# Design review of a nanobody against a Demequina TfoX/Sxy protein

The starting design is a nanobody modelled against a TfoX/Sxy family protein from Demequina, with all three CDR loops touching a largely aromatic patch of strands and loops.

Target sequence: MSTSPETIAYLLEQLEPLEASAKPMFGEYCLYFDDKVVGFVCDDTMLFSPTTASDGLPEAEAYPGSKMYRVVDADLLEDSQRLRDLVTATAALRPARKPRAKRPAKS

Starting binder: QLQLVESGGGLVQAGGSMRLSCAASGSISNYVMGWHRQAPGKQRELVAAIFFGGADYDDSVKGRFTISRDNTKNTVYLQMNSLKVEDTAVYYCARGAFESSSVYDYWGQGTQVTVSS

This is the structural model for those sequences.
Amino acid sequence: MSTSPETIAYLLEQLEPLEASAKPMFGEYCLYFDDKVVGFVCDDTMLFSPTTASDGLPEAEAYPGSKMYRVVDADLLEDSQRLRDLVTATAALRPARKPRAKRPAKS
Amino acid sequence: QLQLVESGGGLVQAGGSMRLSCAASGSISNYVMGWHRQAPGKQRELVAAIFFGGADYDDSVKGRFTISRDNTKNTVYLQMNSLKVEDTAVYYCARGAFESSSVYDYWGQGTQVTVSS
């Protein structure tokens, strides 16, 4: 399971002029817009975090046992205006990122 | 109500080695498991994290520390080699989700590592 840097570069290019960014994680990437997690890129495939913005897209696990994510197929990846709209709408529906370093939280 | 219990800390001379263990009261298989540390007067920082077959390390420990896990024992390990005085800290085990992007919801109480010169 891995995502190439070339895949990330192309995805971010398709999203311009949105200021989206990608953080590498365990050989895959987490995708951000507007300080929100909008999804992940796993096995060279962009996956939106599930929200009503992406209803109707095909679904897949991001990794074994994960919840279902909304899949960006090749046709959608090439439709840059729709892709930007989905990123923007997904970010608007996503919760703010949790504060870092919750010391010494009970578990 | 997951509980995480660290062990294996103590005093070690610079250049030495130490292995920390983190026993979880429940499954760790589909979760990110991480080791963090906090030195006196410093913010807590991520040291290493593991998810399935991949591990990420802070640059200051690359090549010296190795994170690993045993899913059948619900245990995470941190092997620390070539220890430096700068590695002195309380080390915490934590569990998070891949989707939470470095946010951890469960923390152990920590184990002290002291590296003397």

Numbering runs sequentially along each chain and follows no antibody scheme. Target Phe26 sits in a loop, surrounded by binder Val32, Ala49, Phe51, Asp56 and Phe98. A second target loop presents Tyr63 to binder Phe51, Phe52, Phe98 and Glu99. CDR3 also reaches the target's strands at Met25, Tyr32 and Phe40, while the binder's framework Arg44 rests against target Arg103.

Every structure and outcome here reflects a computed view of the interface, with nothing measured at the bench. Each mutant is made from the best design so far, the incumbent, and compared with it.

1. F98I replaces a CDR3 ring that lies against target Met25, Phe26, Phe40 and Tyr63. The result is a predicted loss. The binder has no reliable placement, probably because the shorter, branched isoleucine cannot span the same set of hydrophobic side chains.

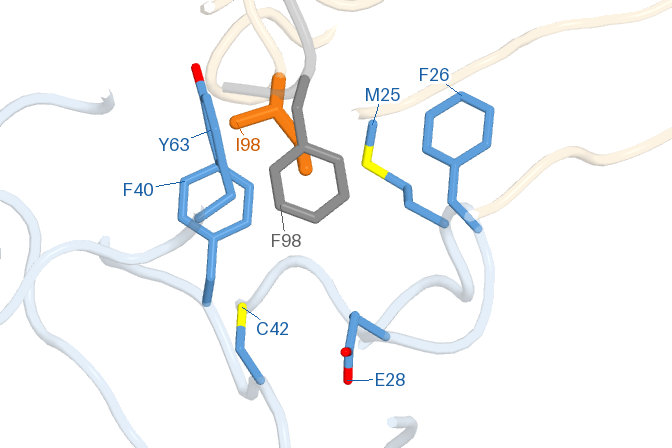
F98I is shown with target Met25, Phe26, Phe40 and Tyr63, with the old side chain gray, the new one orange and target residues blue. The close-ups each come from a single predicted structure, whose polar contacts are dashed; some don't hold up in repeat predictions, and the text doesn't count them.

2. V32M lengthens a CDR1 side chain that touches target Phe26. This mutant is a predicted loss, and its position on the target is uncertain. Methionine is still hydrophobic, but it may crowd a space that compact valine already fills.

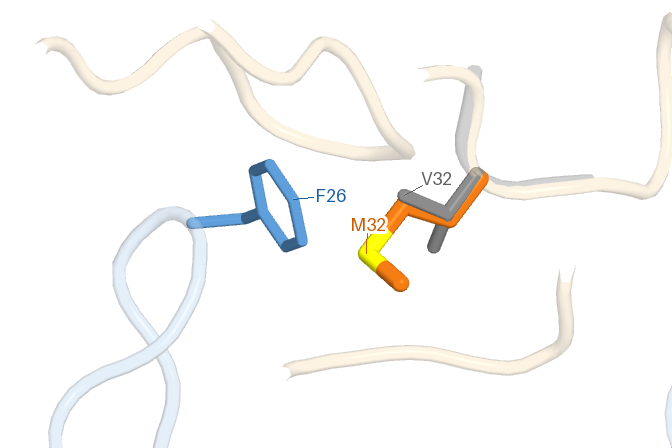
V32M, overlaid on the incumbent's pose, appears beside target Phe26.

3. E99L removes a CDR3 carboxylate that hydrogen-bonds to target Tyr63 and Tyr69, from a residue that also leans on target Phe40 and Tyr63. A predicted loss follows, with no dependable binding mode. Leucine could cover aromatic surface but has no side-chain acceptor, which suggests that the polar contacts matter.

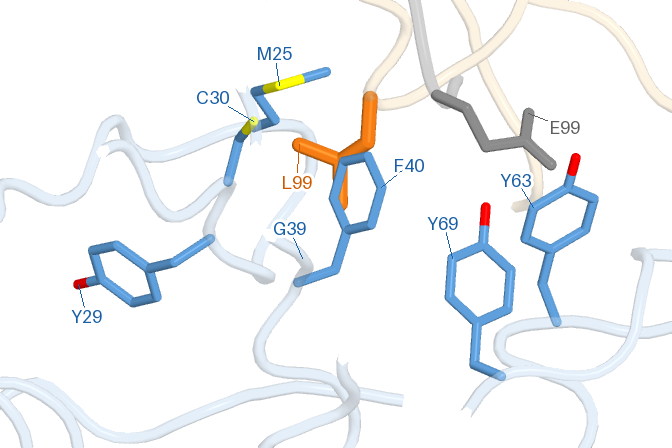
E99L is overlaid on the incumbent's pose near target Phe40, Tyr63 and Tyr69.

4. D56E adds a methylene to the CDR2 aspartate that touches target Phe26 and hydrogen-bonds to its backbone. The change brings a predicted loss and leaves the complex poorly defined. Since the charge is preserved, reach is the likely problem: a backbone partner has little freedom to adjust to a longer side chain.

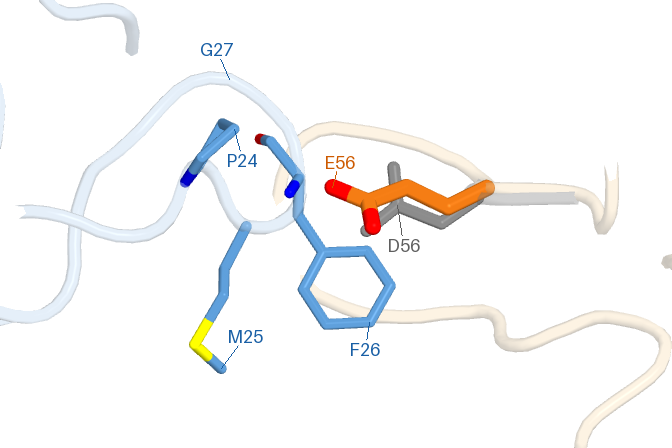
D56E, set on the incumbent's pose, is shown with target Pro24 through Gly27.

5. F51M puts a flexible thioether in place of the CDR2 ring that contacts both target Phe26 and Tyr63. It comes out as a predicted loss. No trustworthy arrangement emerges, perhaps because methionine lacks the flat, rigid surface that fits against both rings.

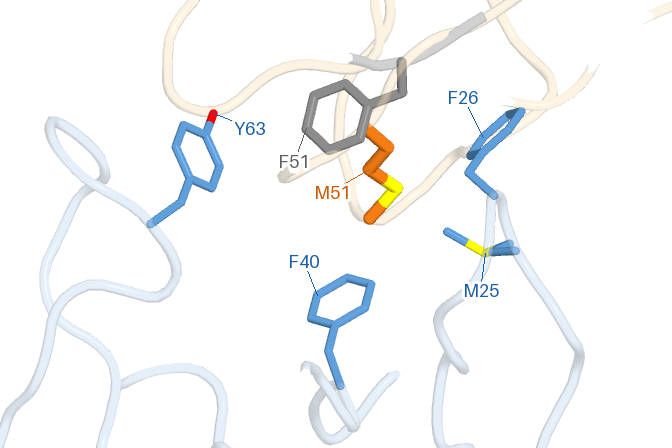
F51M is shown among target Met25, Phe26, Phe40 and Tyr63.

6. S101P changes the CDR3 serine that hydrogen-bonds to target Tyr32. The predicted gain is large, and this mutant becomes the incumbent. Pro101 gives up the hydrogen bond and settles against target Met25 and Cys30. Its nonpolar ring plausibly suits these sulfur-containing strand residues, and its restricted backbone may also steady CDR3.

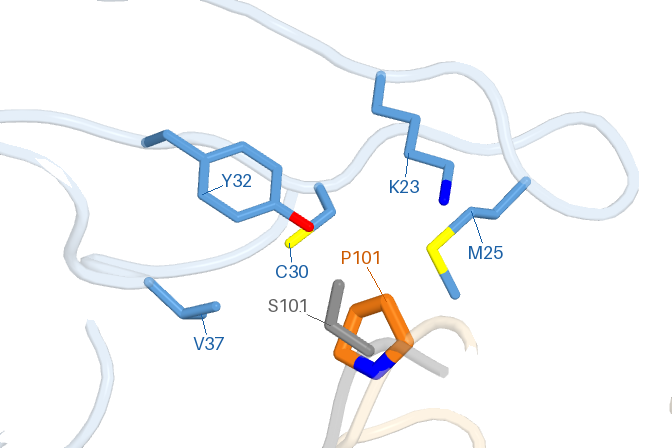
S101P appears with target Met25, Cys30 and Tyr32.

7. I50W introduces a bulky indole at a CDR2 position that only grazes target Phe26. Against the new incumbent, it is a large predicted loss. The binder cannot be placed with confidence. Tryptophan may disturb the flanking binder residues Ala49 and Phe51, both of which meet target Phe26.

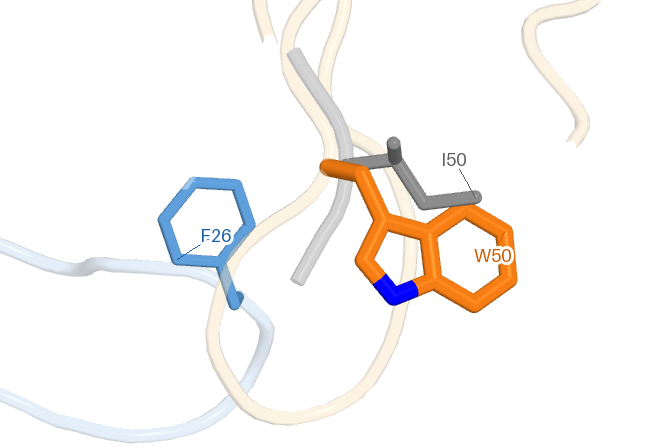
I50W is overlaid on the incumbent's pose next to target Phe26.

8. F52S trades the CDR2 ring lying against target Tyr63 and Pro64 for a small hydroxyl group. A large predicted loss results, with the docking left unresolved. Aromatic rings sit well against tyrosine and proline, and serine probably leaves that surface uncovered.

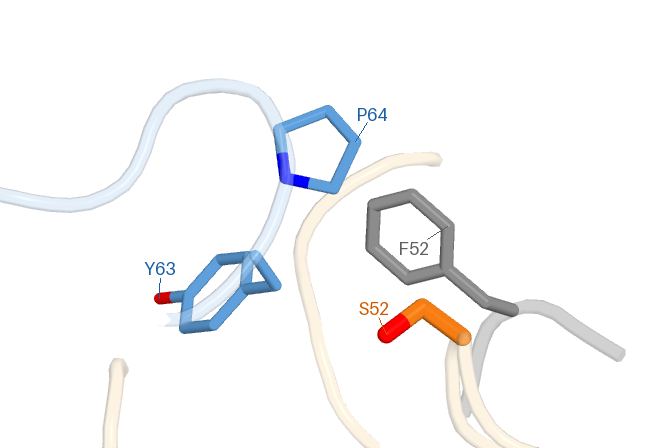
F52S, set on the incumbent's pose, appears with target Tyr63 and Pro64.

9. E99V alters the CDR3 glutamate, which in this incumbent touches target Phe40 and Tyr63 and hydrogen-bonds to the latter. The outcome is a large predicted loss, without a credible pose. Valine and leucine differ in size and branching, so the missing carboxylate is the simplest shared explanation.

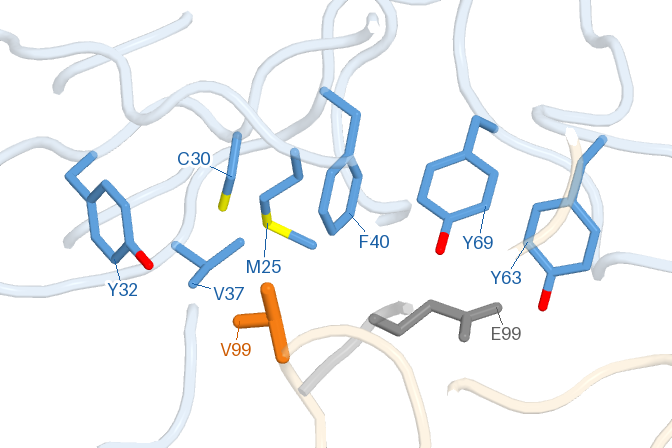
E99V is laid onto the incumbent's pose among target Phe40, Tyr63 and Tyr69.

10. Y104Q replaces a CDR3 tyrosine that has no consistent contact with the target. It produces a large predicted loss and an uncertain placement. Interface contacts do not explain this, though the ring might support CDR3 from within the binder.

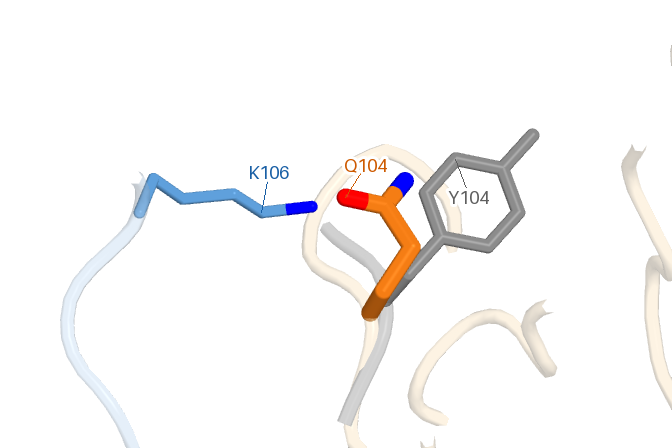
Y104Q, overlaid on the incumbent's pose, is shown with target Lys106.

11. F52V puts a small hydrophobic side chain where the CDR2 phenylalanine meets target Tyr63 and Pro64. The predicted loss is large, and no reliable complex forms in the model. Taken with F52S, this suggests that the position needs the reach and breadth of a ring as well as nonpolar character.

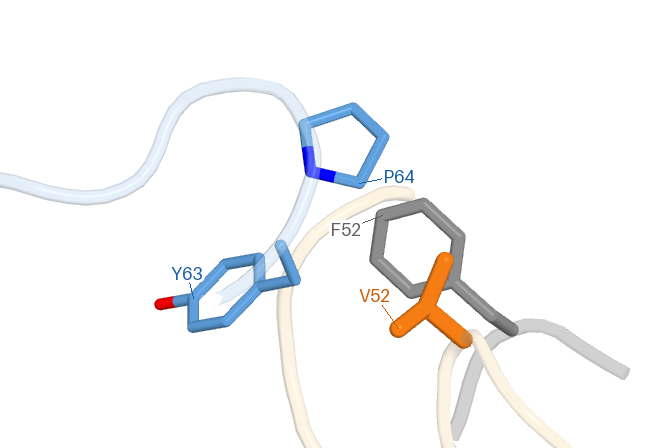
F52V is set on the incumbent's pose beside target Tyr63 and Pro64.

12. A97R places a long, positively charged side chain at a CDR3 alanine with no persistent target contact. This is a predicted gain, and the incumbent now carries both Arg97 and Pro101. The arginine finds no lasting partner on the target either, so the contacts leave the benefit unexplained.

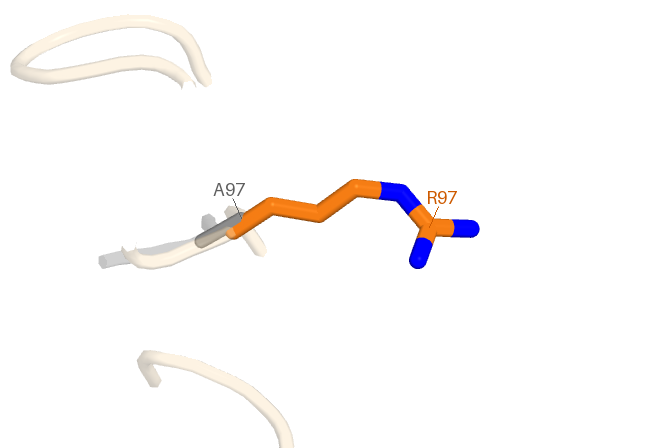
A97R is shown with no target residue near enough to draw.

13. G54S adds a small polar side chain to a CDR2 glycine that just brushes target Phe26. The mutant gives a predicted gain and takes over as incumbent. Ser54 rests against target Phe26 and hydrogen-bonds to its backbone. It probably reinforces the hold that binder Asp56 has on the same loop.

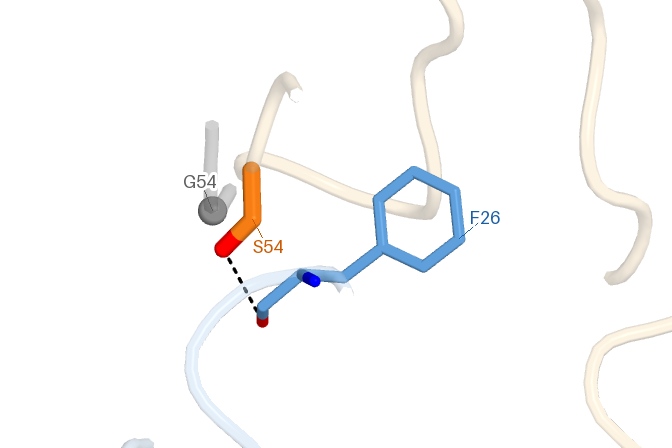
G54S appears next to target Phe26.

14. F51W enlarges the CDR2 ring that bridges target Phe26 and Tyr63. The change is a large predicted loss, with no well-defined binding mode. Aromatic character alone seems insufficient, and the indole may be too big for the space.

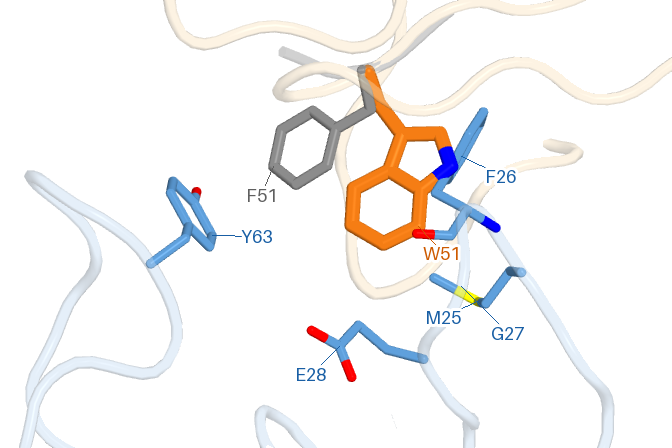
F51W, laid onto the incumbent's pose, is shown with target Met25, Phe26 and Tyr63.

15. F51I substitutes a branched aliphatic side chain for that same ring against target Phe26 and Tyr63. Here too the predicted loss is large. Ile51 still touches target Phe26 but no longer reaches Tyr63. Together with the methionine and tryptophan mutants, this suggests that phenylalanine has the particular size and shape to engage both.

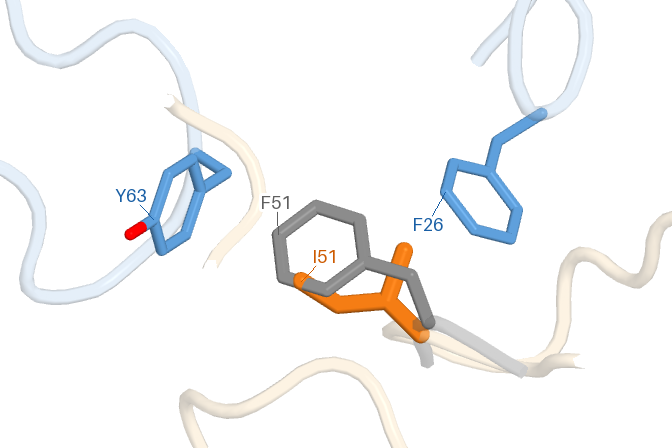
F51I is shown with target Phe26 and Tyr63.

16. D56I makes a hydrophobic residue of the CDR2 aspartate that contacts target Phe26 and bonds to its backbone. It registers a large predicted loss, and the binder's position becomes doubtful. Isoleucine cannot supply a side-chain hydrogen bond, and extra nonpolar surface apparently does not compensate.

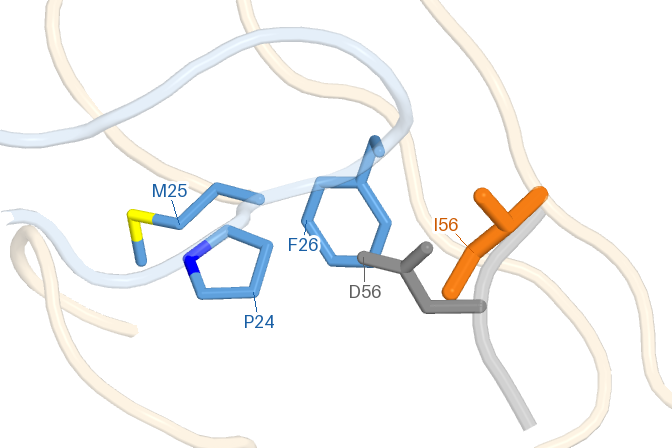
D56I appears alongside target Pro24, Met25 and Phe26.

17. S102E brings a negative charge to the CDR3 serine that hydrogen-bonds to target Lys23. The prediction is essentially unchanged, so the incumbent keeps its serine. Glu102 forms a salt bridge with the same lysine. The added attraction may be offset by the cost of desolvating and ordering a longer, charged side chain.

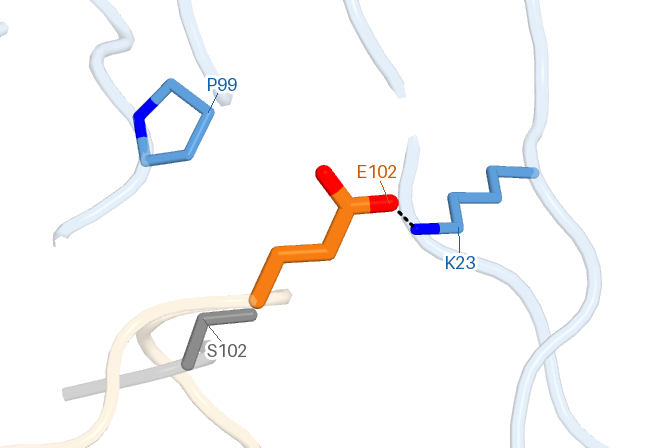
S102E is shown with target Lys23 and Pro99.

18. D56N swaps the aspartate bonded to the backbone of target Phe26 for a neutral amide of nearly the same shape. A large predicted loss follows, and the pose is no longer dependable. With glutamate and isoleucine also disfavored, the position seems to need both a carboxylate and a short reach.

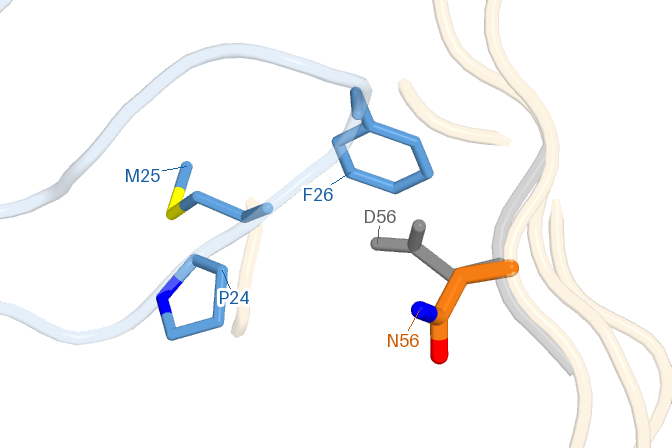
D56N is overlaid on the incumbent's pose near target Pro24, Met25 and Phe26.

19. A55V enlarges a CDR2 alanine in glancing contact with target Phe26. The result is a predicted loss. Val55 makes no regular target contact, binder Asp56 loses both its packing and its hydrogen bond with target Phe26, and binder Phe98 also parts from that ring. The branched side chain probably shifts CDR2, with effects beyond its own position.

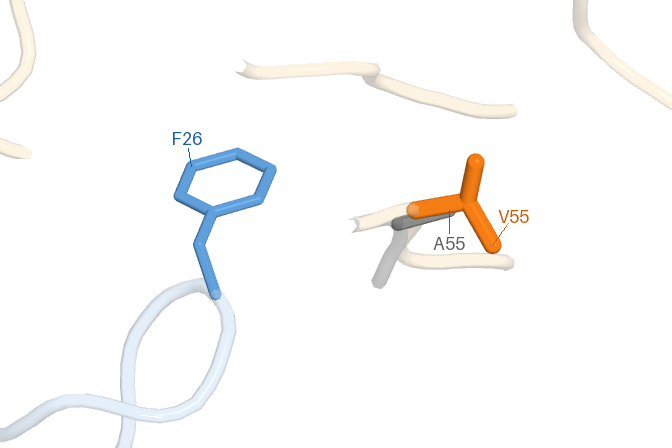
A55V appears beside target Phe26.

The best design of the series is mutant 13, which carries G54S, A97R and S101P. It is a large predicted gain over the start, and its interface is modelled with confidence.

Final binder: QLQLVESGGGLVQAGGSMRLSCAASGSISNYVMGWHRQAPGKQRELVAAIFFGSADYDDSVKGRFTISRDNTKNTVYLQMNSLKVEDTAVYYCARGRFESPSVYDYWGQGTQVTVSS

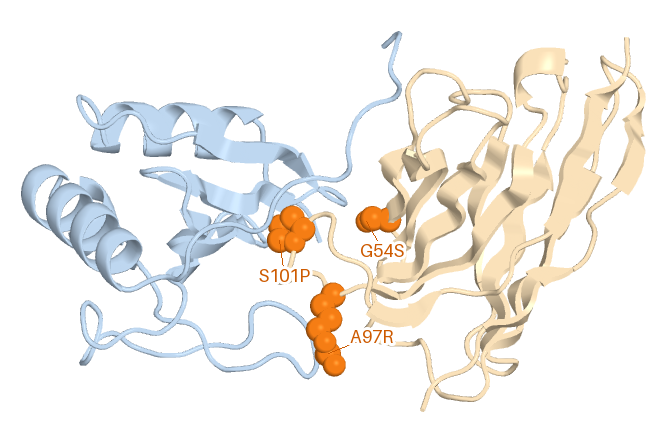
The whole final complex is shown with the target pale blue, the binder pale orange and the side chains that differ from the start as orange spheres.

The predictions favor a binder that surrounds target Phe26 while also engaging target Tyr63. Binder Phe51 and Phe98 each touch both rings, and Phe98 extends across target Met25, Glu28, Phe40 and Cys42. Binder Phe52 covers target Tyr63 and Pro64. Phenylalanine is preferred to every alternative tried at these three positions. Small nonpolar Val32 and Ala49 on the binder complete the enclosure of target Phe26.

The favored polar contacts come from short side chains, binder Ser54 and Asp56, at the backbone of target Phe26, and from binder Glu99 at target Tyr63. Proline is preferred to serine at binder position 101, facing target Met25 and Cys30, while position 102 accepts serine or glutamate opposite target Lys23. Binder Gln43 and Val103 touch target Lys102 and Lys98 respectively, but their importance is untested.

The predictions argue against added bulk at binder positions 32, 50 and 55, against resizing the interface rings, and against aliphatic replacements for Asp56 or Glu99. At position 56, even conservative changes are disfavored. They also favor keeping binder Arg97 and Tyr104, although neither has a steady partner on the target.